Interviewer: A phenylalanine sits amid acidic and aliphatic side chains on a helical stretch of our target, an HTH arsR-type domain-containing protein from Devosia.

The target sequence is: MTDDEAKVILEALGDKTRFDIFRKVCGRSGLTASDLSAGKAASTNSHHLAKLEKVGLLNATRAGKTKHYAADSDRLYALAAWMTACAEDAVFAKLDHDLLNSADEG

The starting minibinder, 81 residues long, is: MEEIIESVVDDGGAANRLRLAAAKNPREADEATEALLSEWTDRFEASVRRHLPLSDAEVQAIVAEFHDGLKRTLREILASQ

The two are predicted to dock like this:
Amino acid sequence: MTDDEAKVILEALGDKTRFDIFRKVCGRSGLTASDLSAGKAASTNSHHLAKLEKVGLLNATRAGKTKHYAADSDRLYALAAWMTACAEDAVFAKLDHDLLNSADEG
Amino acid sequence: MEEIIESVVDDGGAANRLRLAAAKNPREADEATEALLSEWTDRFEASVRRHLPLSDAEVQAIVAEFHDGLKRTLREILASQ
Repeated sequence: MTDDEAKVILEALGDKTRFDIFRKVCGRSGLTASDLSAGKAASTNSHHLAKLEKVGLLNATRAGKTKHYAADSDRLYALAAWMTACAEDAVFAKLDHDLLNSADEG
Repeated sequence: MEEIIESVVDDGGAANRLRLAAAKNPREADEATEALLSEWTDRFEASVRRHLPLSDAEVQAIVAEFHDGLKRTLREILASQ
């Protein structure tokens, strides 16, 4: 996963509504737009669902005219790997800094 | 050396990287182990050469110590999963 791909995903989850939708779908596969609108019109979140699908966080399957959403586990594992690489970079940046200070202190 | 390896392994998320690879298949866990070992050893060497006034022989000795210790630690992590 590239930094740009990770940035696009993180920006999509930065919206309060999209974050809440995504978390619900993570907890239960196969939810519909109606299920996610909490008693409001099924179209209430259509833009948010389209965005989550576009960035690859949700997959949809159709049963007739109705979409059923699931979180994309492969995409999530790729994002987790990207964050793990950031942690590795941070640890080695700290090691580099500590070695510099050790050489100066003698 | 063991304190450096333990800190880097714990804070750098080596267990998570190996666990994520193993979830796909055992072959990917082995490949991830070799990649991690190579990558982290190279990064350690670069930091040592950048900051410590060591001869090439001294650098190679400390890098080999890091490499061997890291390899043991990564194998222990895999065995615990």

How does it meet that phenylalanine?

Designer: All structures and binding outcomes here are computed, not measured. The phenylalanine is target F92, and binder V8, W40 and R43 gather around it. The binder's first helix reaches toward target Y77, while its second runs along target E88, D89, L95 and D96. Each variant builds on the best design so far, the parent sequence.

Interviewer: Is the R17N/F44Q variant a stronger binder?

Designer: No, it's predicted to be weaker. In the parent sequence, R17 on the first helix pairs with target E88, and F44 on the second rests against target L95. The variant has no reliable placement, perhaps because it gives up both a charge and a hydrophobic contact.

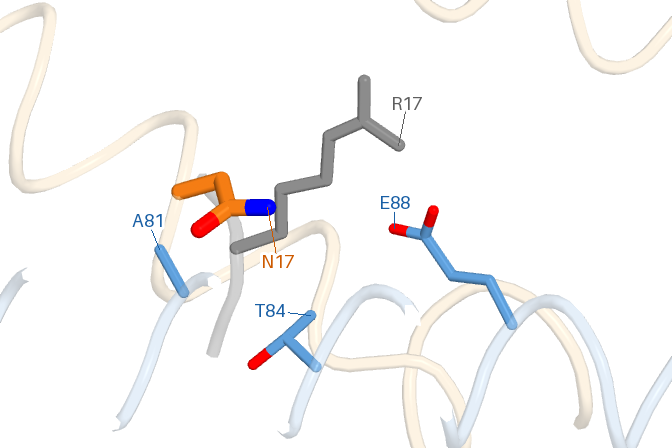
R17N near target A81, T84 and E88, with the old side chain gray, the new one orange and target residues blue. In every panel, a dashed line is a polar contact in that particular model; the discussion ignores those that don't recur across predictions.

Interviewer: How would you categorise D11T/L20F/S47A/L52S: affinity-enhancing, reducing or neutral?

Designer: Affinity-reducing, by prediction. Binder L20 lies against target Y77 and A80, S47 hydrogen-bonds to target D96, and loop residue L52 touches target A103; D11 only grazes the surface. The variant's position is uncertain, so I can't single out a substitution.

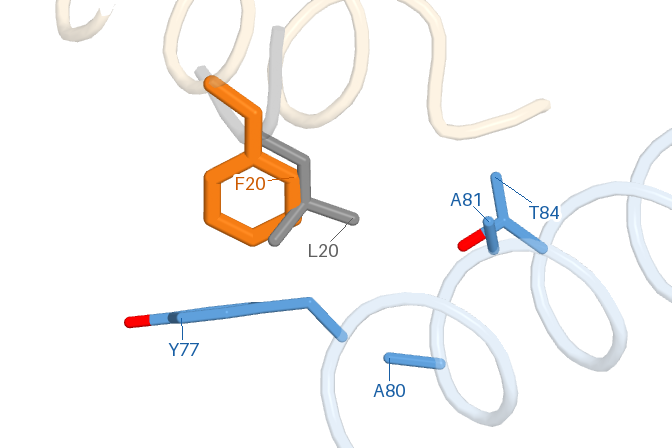
L20F beside target Y77, A80, A81 and T84.

Interviewer: Does L18V/H51R reduce binding?

Designer: No, it increases predicted binding, and both substitutions carry forward. At the end of the second helix, R51 replaces histidine's hydrogen bond to target D96 with a salt bridge, still touching target L99 and L100. Arginine's long stem and charged tip plausibly suit that mixed patch. Position 18 makes no consistent contact either way.

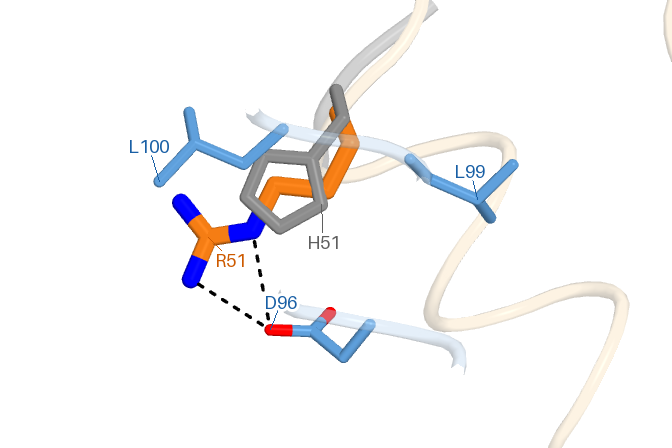
H51R with target D96, L99 and L100.

Interviewer: I'm worried L36V/W40F might wreck binding. Should I be?

Designer: Yes, binding is predicted to worsen. On the second helix, F40 touches target E88 and F92 as tryptophan does, and position 36 has no steady partner before or after. Binder L20 loses target A80, but the contacts don't clearly explain the decline.

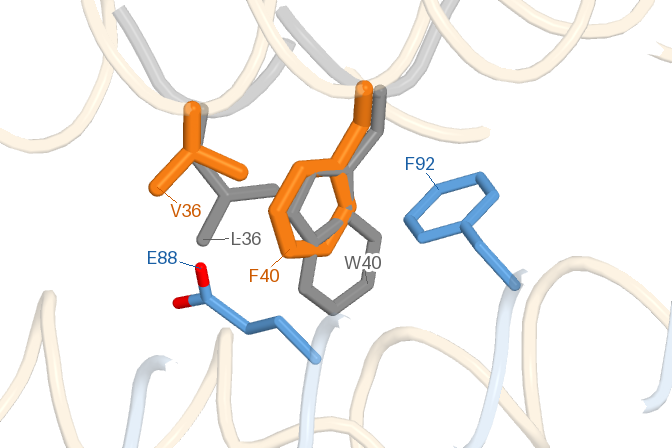
W40F and L36V with target E88 and F92.

Interviewer: Can G12Y/R43N be regarded as beneficial for engaging the target?

Designer: No, it's predicted to be highly detrimental, leaving no dependable bound arrangement. Binder R43 forms a salt bridge with target D89 while leaning on F92, and asparagine lacks its charge and reach. Adding bulk at G12, which has no steady contact, may also contribute.

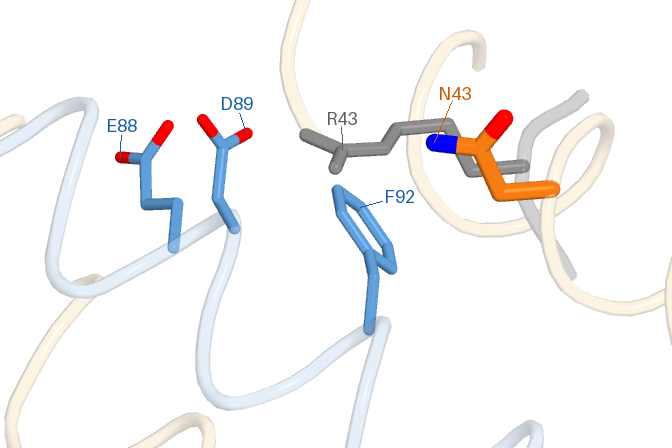
R43N near target E88, D89 and F92.

Interviewer: Will R19Y/E39R let the binder engage more strongly?

Designer: Yes, more strongly in the prediction, so both join the parent sequence. Binder E39 sits near the like-charged target E88, and arginine turns that likely repulsion into a salt bridge. On the first helix, Y19 meets target T84, where R19 has no lasting contact. Neighbours adjust too: binder R43 gains a bridge to target E88 as binder R17 loses its own.

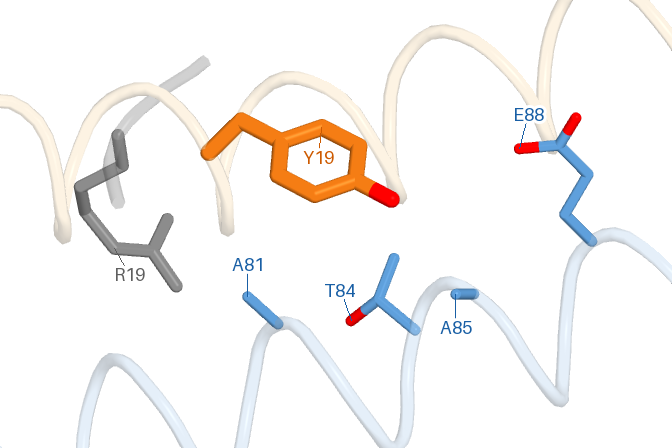
R19Y near target A81, T84, A85 and E88, with the old binder laid onto the new pose.

Interviewer: Is A15I/R39K/R51T/L52V a stronger binder?

Designer: No, it's modelled as weaker. Binder I15 gains contact with target A87 and E88, and K39 keeps its salt bridge. However, T51 loses the bridge to target D96 and the contact with L99, while V52 no longer reaches target A103. Those losses may outweigh the gains.

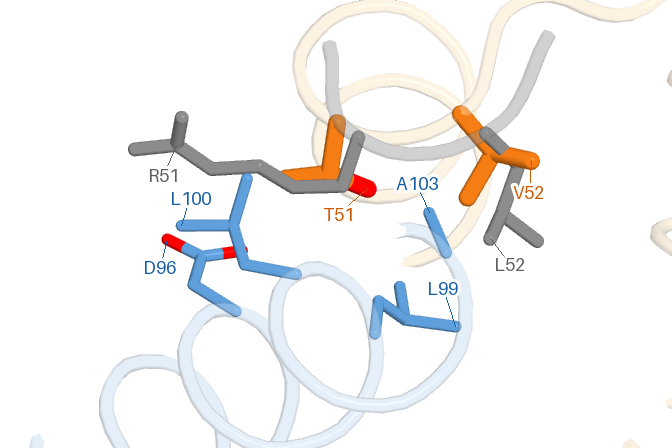
R51T and L52V with target D96, L99, L100 and A103.

Interviewer: Which category fits V8A/R43Y/R50E/R51W?

Designer: Strongly affinity-reducing, as computed, with no trustworthy pose. These arginines supply salt bridges to target E88, D89 and D96, and E50 would bring a negative charge toward that last acid. Lost charge pairing is a likely cause, though alanine also shortens a side chain touching target L95.

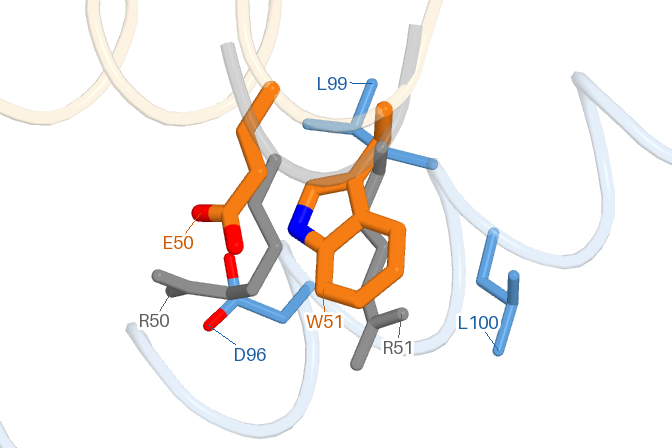
R51W and R50E near target D96, L99 and L100.

Interviewer: Does R27E/W40F/F44M/S47I reduce binding?

Designer: No, predicted binding increases, and this becomes the parent sequence. Where binder S47 touches only target L95, I47 spans target F92, L95 and D96, plausibly filling the space better. M44 retains target L95, F40 retains target E88 and F92, and position 27 stays out of steady contact. Binder Y19 also gains a hydrogen bond to the backbone of target A85. W40F appears in a weaker variant too, so its own effect is unresolved.

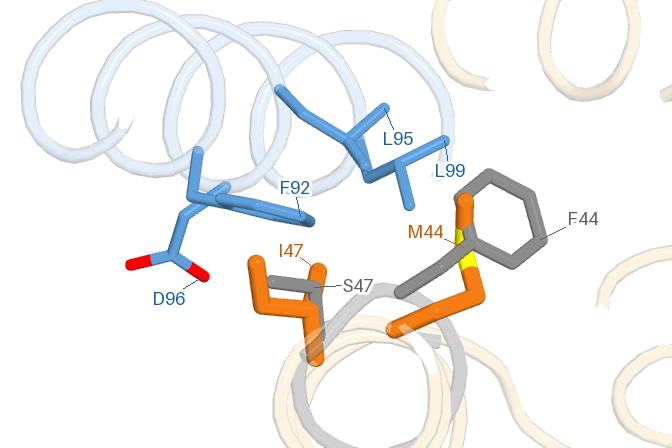
S47I and F44M with target F92, L95, D96 and L99.

Interviewer: Should I worry about D11T/A21T?

Designer: Yes, binding is expected to worsen. Both first-helix positions keep their partners, target V91 and Y77 respectively. Binder Y19 loses its hydrogen bond to the target backbone, which may matter, but the local contacts offer no explanation.

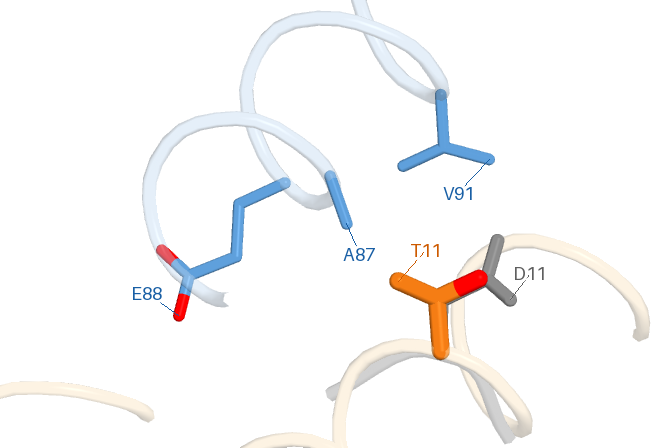
D11T beside target A87, E88 and V91.

Interviewer: Is V8E/R43Y beneficial for engagement?

Designer: No, it's very detrimental in the prediction, and the binder can't be placed with confidence. V8 and R43 both touch target F92. Glutamate would put a charge beside that ring, and tyrosine can't preserve the salt bridge to target D89. Either could be responsible.

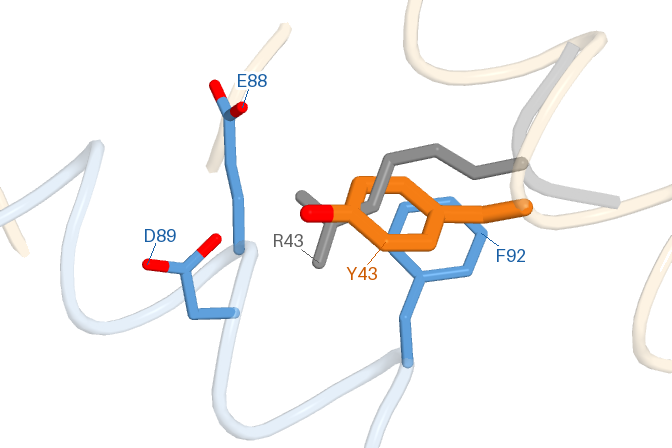
R43Y near target E88, D89 and F92, with the variant laid onto the parent's pose.

Interviewer: Will D11A/V18G/R39K/R43K make it engage more strongly?

Designer: No, much less strongly, as modelled. Binder G18 loses valine's contacts with target A80 and T84, and glycine may loosen the helix. K43 still touches target F92 but no longer bridges to D89, suggesting that charge alone isn't enough there. A11 and K39 keep their partners, while Y19 loses its bond to the target backbone.

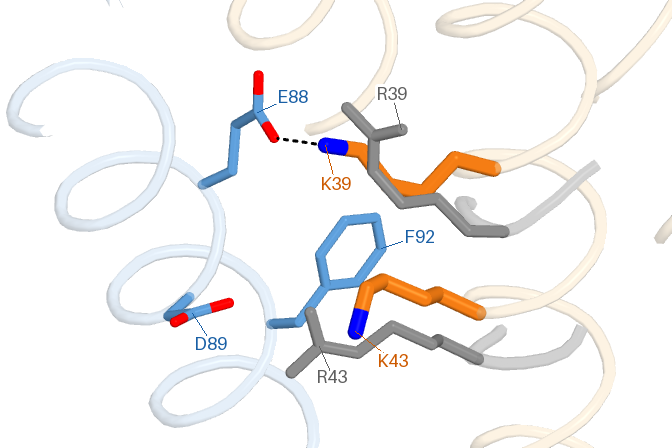
R43K and R39K with target E88, D89 and F92.

Interviewer: Is the Y19R/L36I variant stronger?

Designer: No, it's predicted to bind far more weakly. Binder Y19 nestles against target A81, T84 and E88, hydrogen-bonding to E88 and the A85 backbone. Arginine keeps none of this, the binder shifts, and its V18 loses contact too. Since binder L36 is only marginally involved, losing the tyrosine seems the likelier cause.

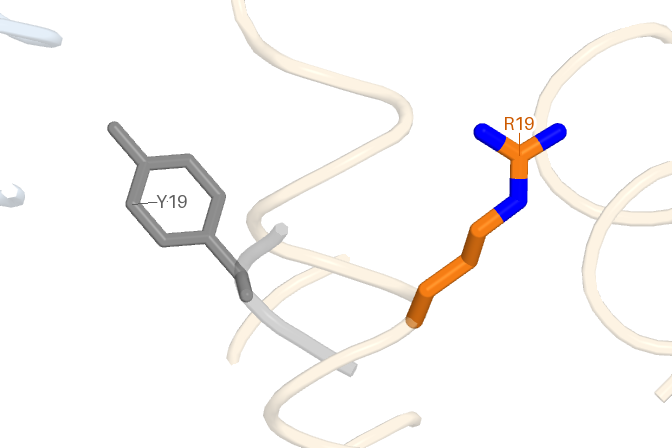
Y19R, with the old binder laid onto the new pose and no target residue close enough to draw.

Interviewer: Categorise I47Q/R50Q: enhancing, reducing or neutral?

Designer: Sharply affinity-reducing, by prediction. Binder Q50 loses the salt bridge to target D96. Q47 still touches target F92 and L95 and adds a hydrogen bond to the F92 backbone, but leaves D96. Binder V18 also comes away from target A80 and T84. New polar contacts apparently don't compensate.

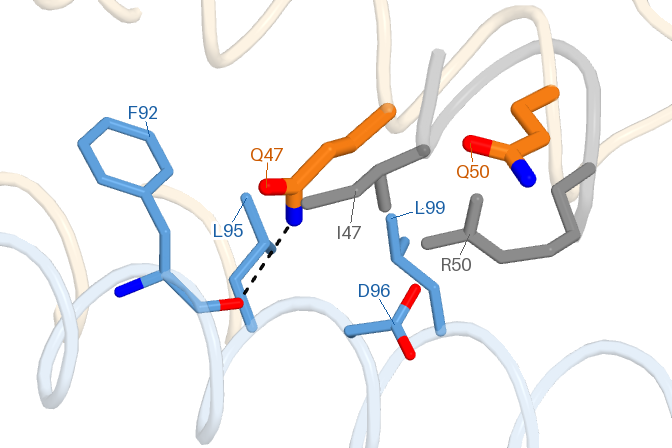
I47Q and R50Q with target F92, L95, D96 and L99.

Interviewer: Does M44I/L52P reduce binding?

Designer: Yes, predicted binding falls greatly, with no credible placement. Binder M44 touches target L95, and L52 touches target L99. Branched isoleucine may fit less well than flexible methionine, or proline may distort the loop; this variant can't separate them.

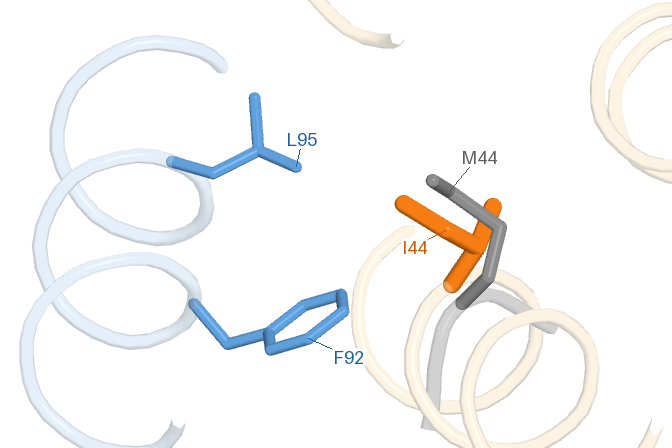
M44I beside target F92 and L95.

Interviewer: Might A32E/I47R/R51N/A79R wreck binding?

Designer: Yes, it's predicted to get far worse, and the pose is uncertain. R47 would bring a long, charged side chain to target F92 and L95, while N51 can't form arginine's salt bridge with target D96. Binder A32 and A79 have no regular target contacts, making them less obvious suspects.

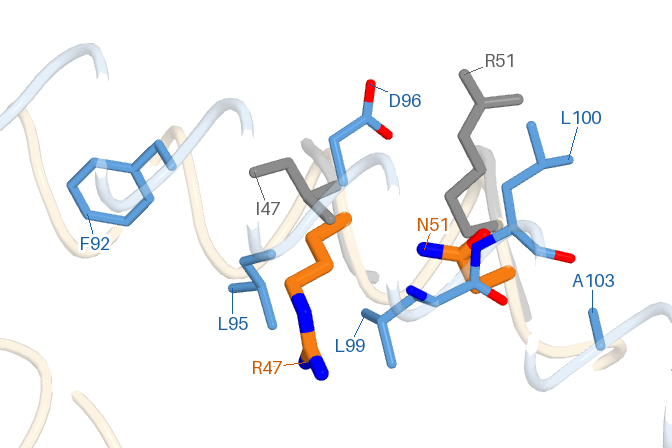
I47R and R51N near target F92, L95, D96, L99, L100 and A103, with the variant laid onto the parent's pose.

Interviewer: Which design comes out best overall?

Designer: The one carrying L18V/R19Y/R27E/E39R/W40F/F44M/S47I/H51R. Its predicted binding is far better than the starting design's, and its interface is confidently modelled.

Its sequence is: MEEIIESVVDDGGAANRVYLAAAKNPEEADEATEALLSRFTDRMEAIVRRRLPLSDAEVQAIVAEFHDGLKRTLREILASQ

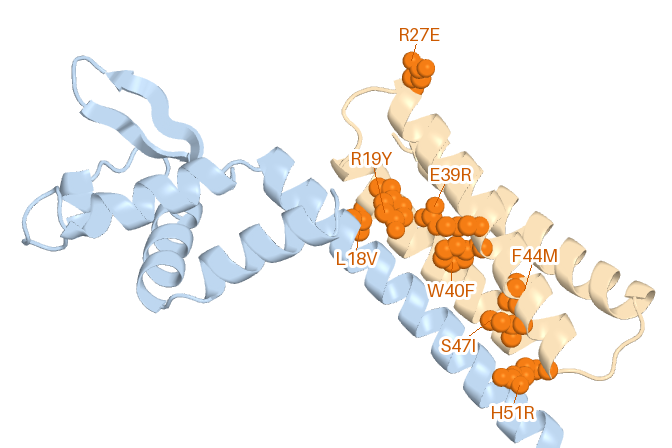
The final complex, with the target pale blue, the binder pale orange and side chains that differ from the start as orange spheres.

Interviewer: What does this target want from a binder?

Designer: The predictions favor a hydrophobic centre bordered by positive charge, though substitutions come in groups, so individual roles are inferred. Binder V8, F40, M44 and I47 cover target F92 and L95, with L52 extending to target L99. Arginines answer the target's acids: binder R39 pairs with E88, R43 with D89, and R50 and R51 with D96. On the first helix, V18 and the hydrogen-bonding ring of Y19 hold the patch around target T84.

The predictions disfavor polar or charged replacements in that centre, acids facing the target's acids, and glycine at binder position 18 or proline at 52. They favor keeping Y19 and the arginines at 43, 50 and 51, since every variant that gives up one of these is predicted to bind less well.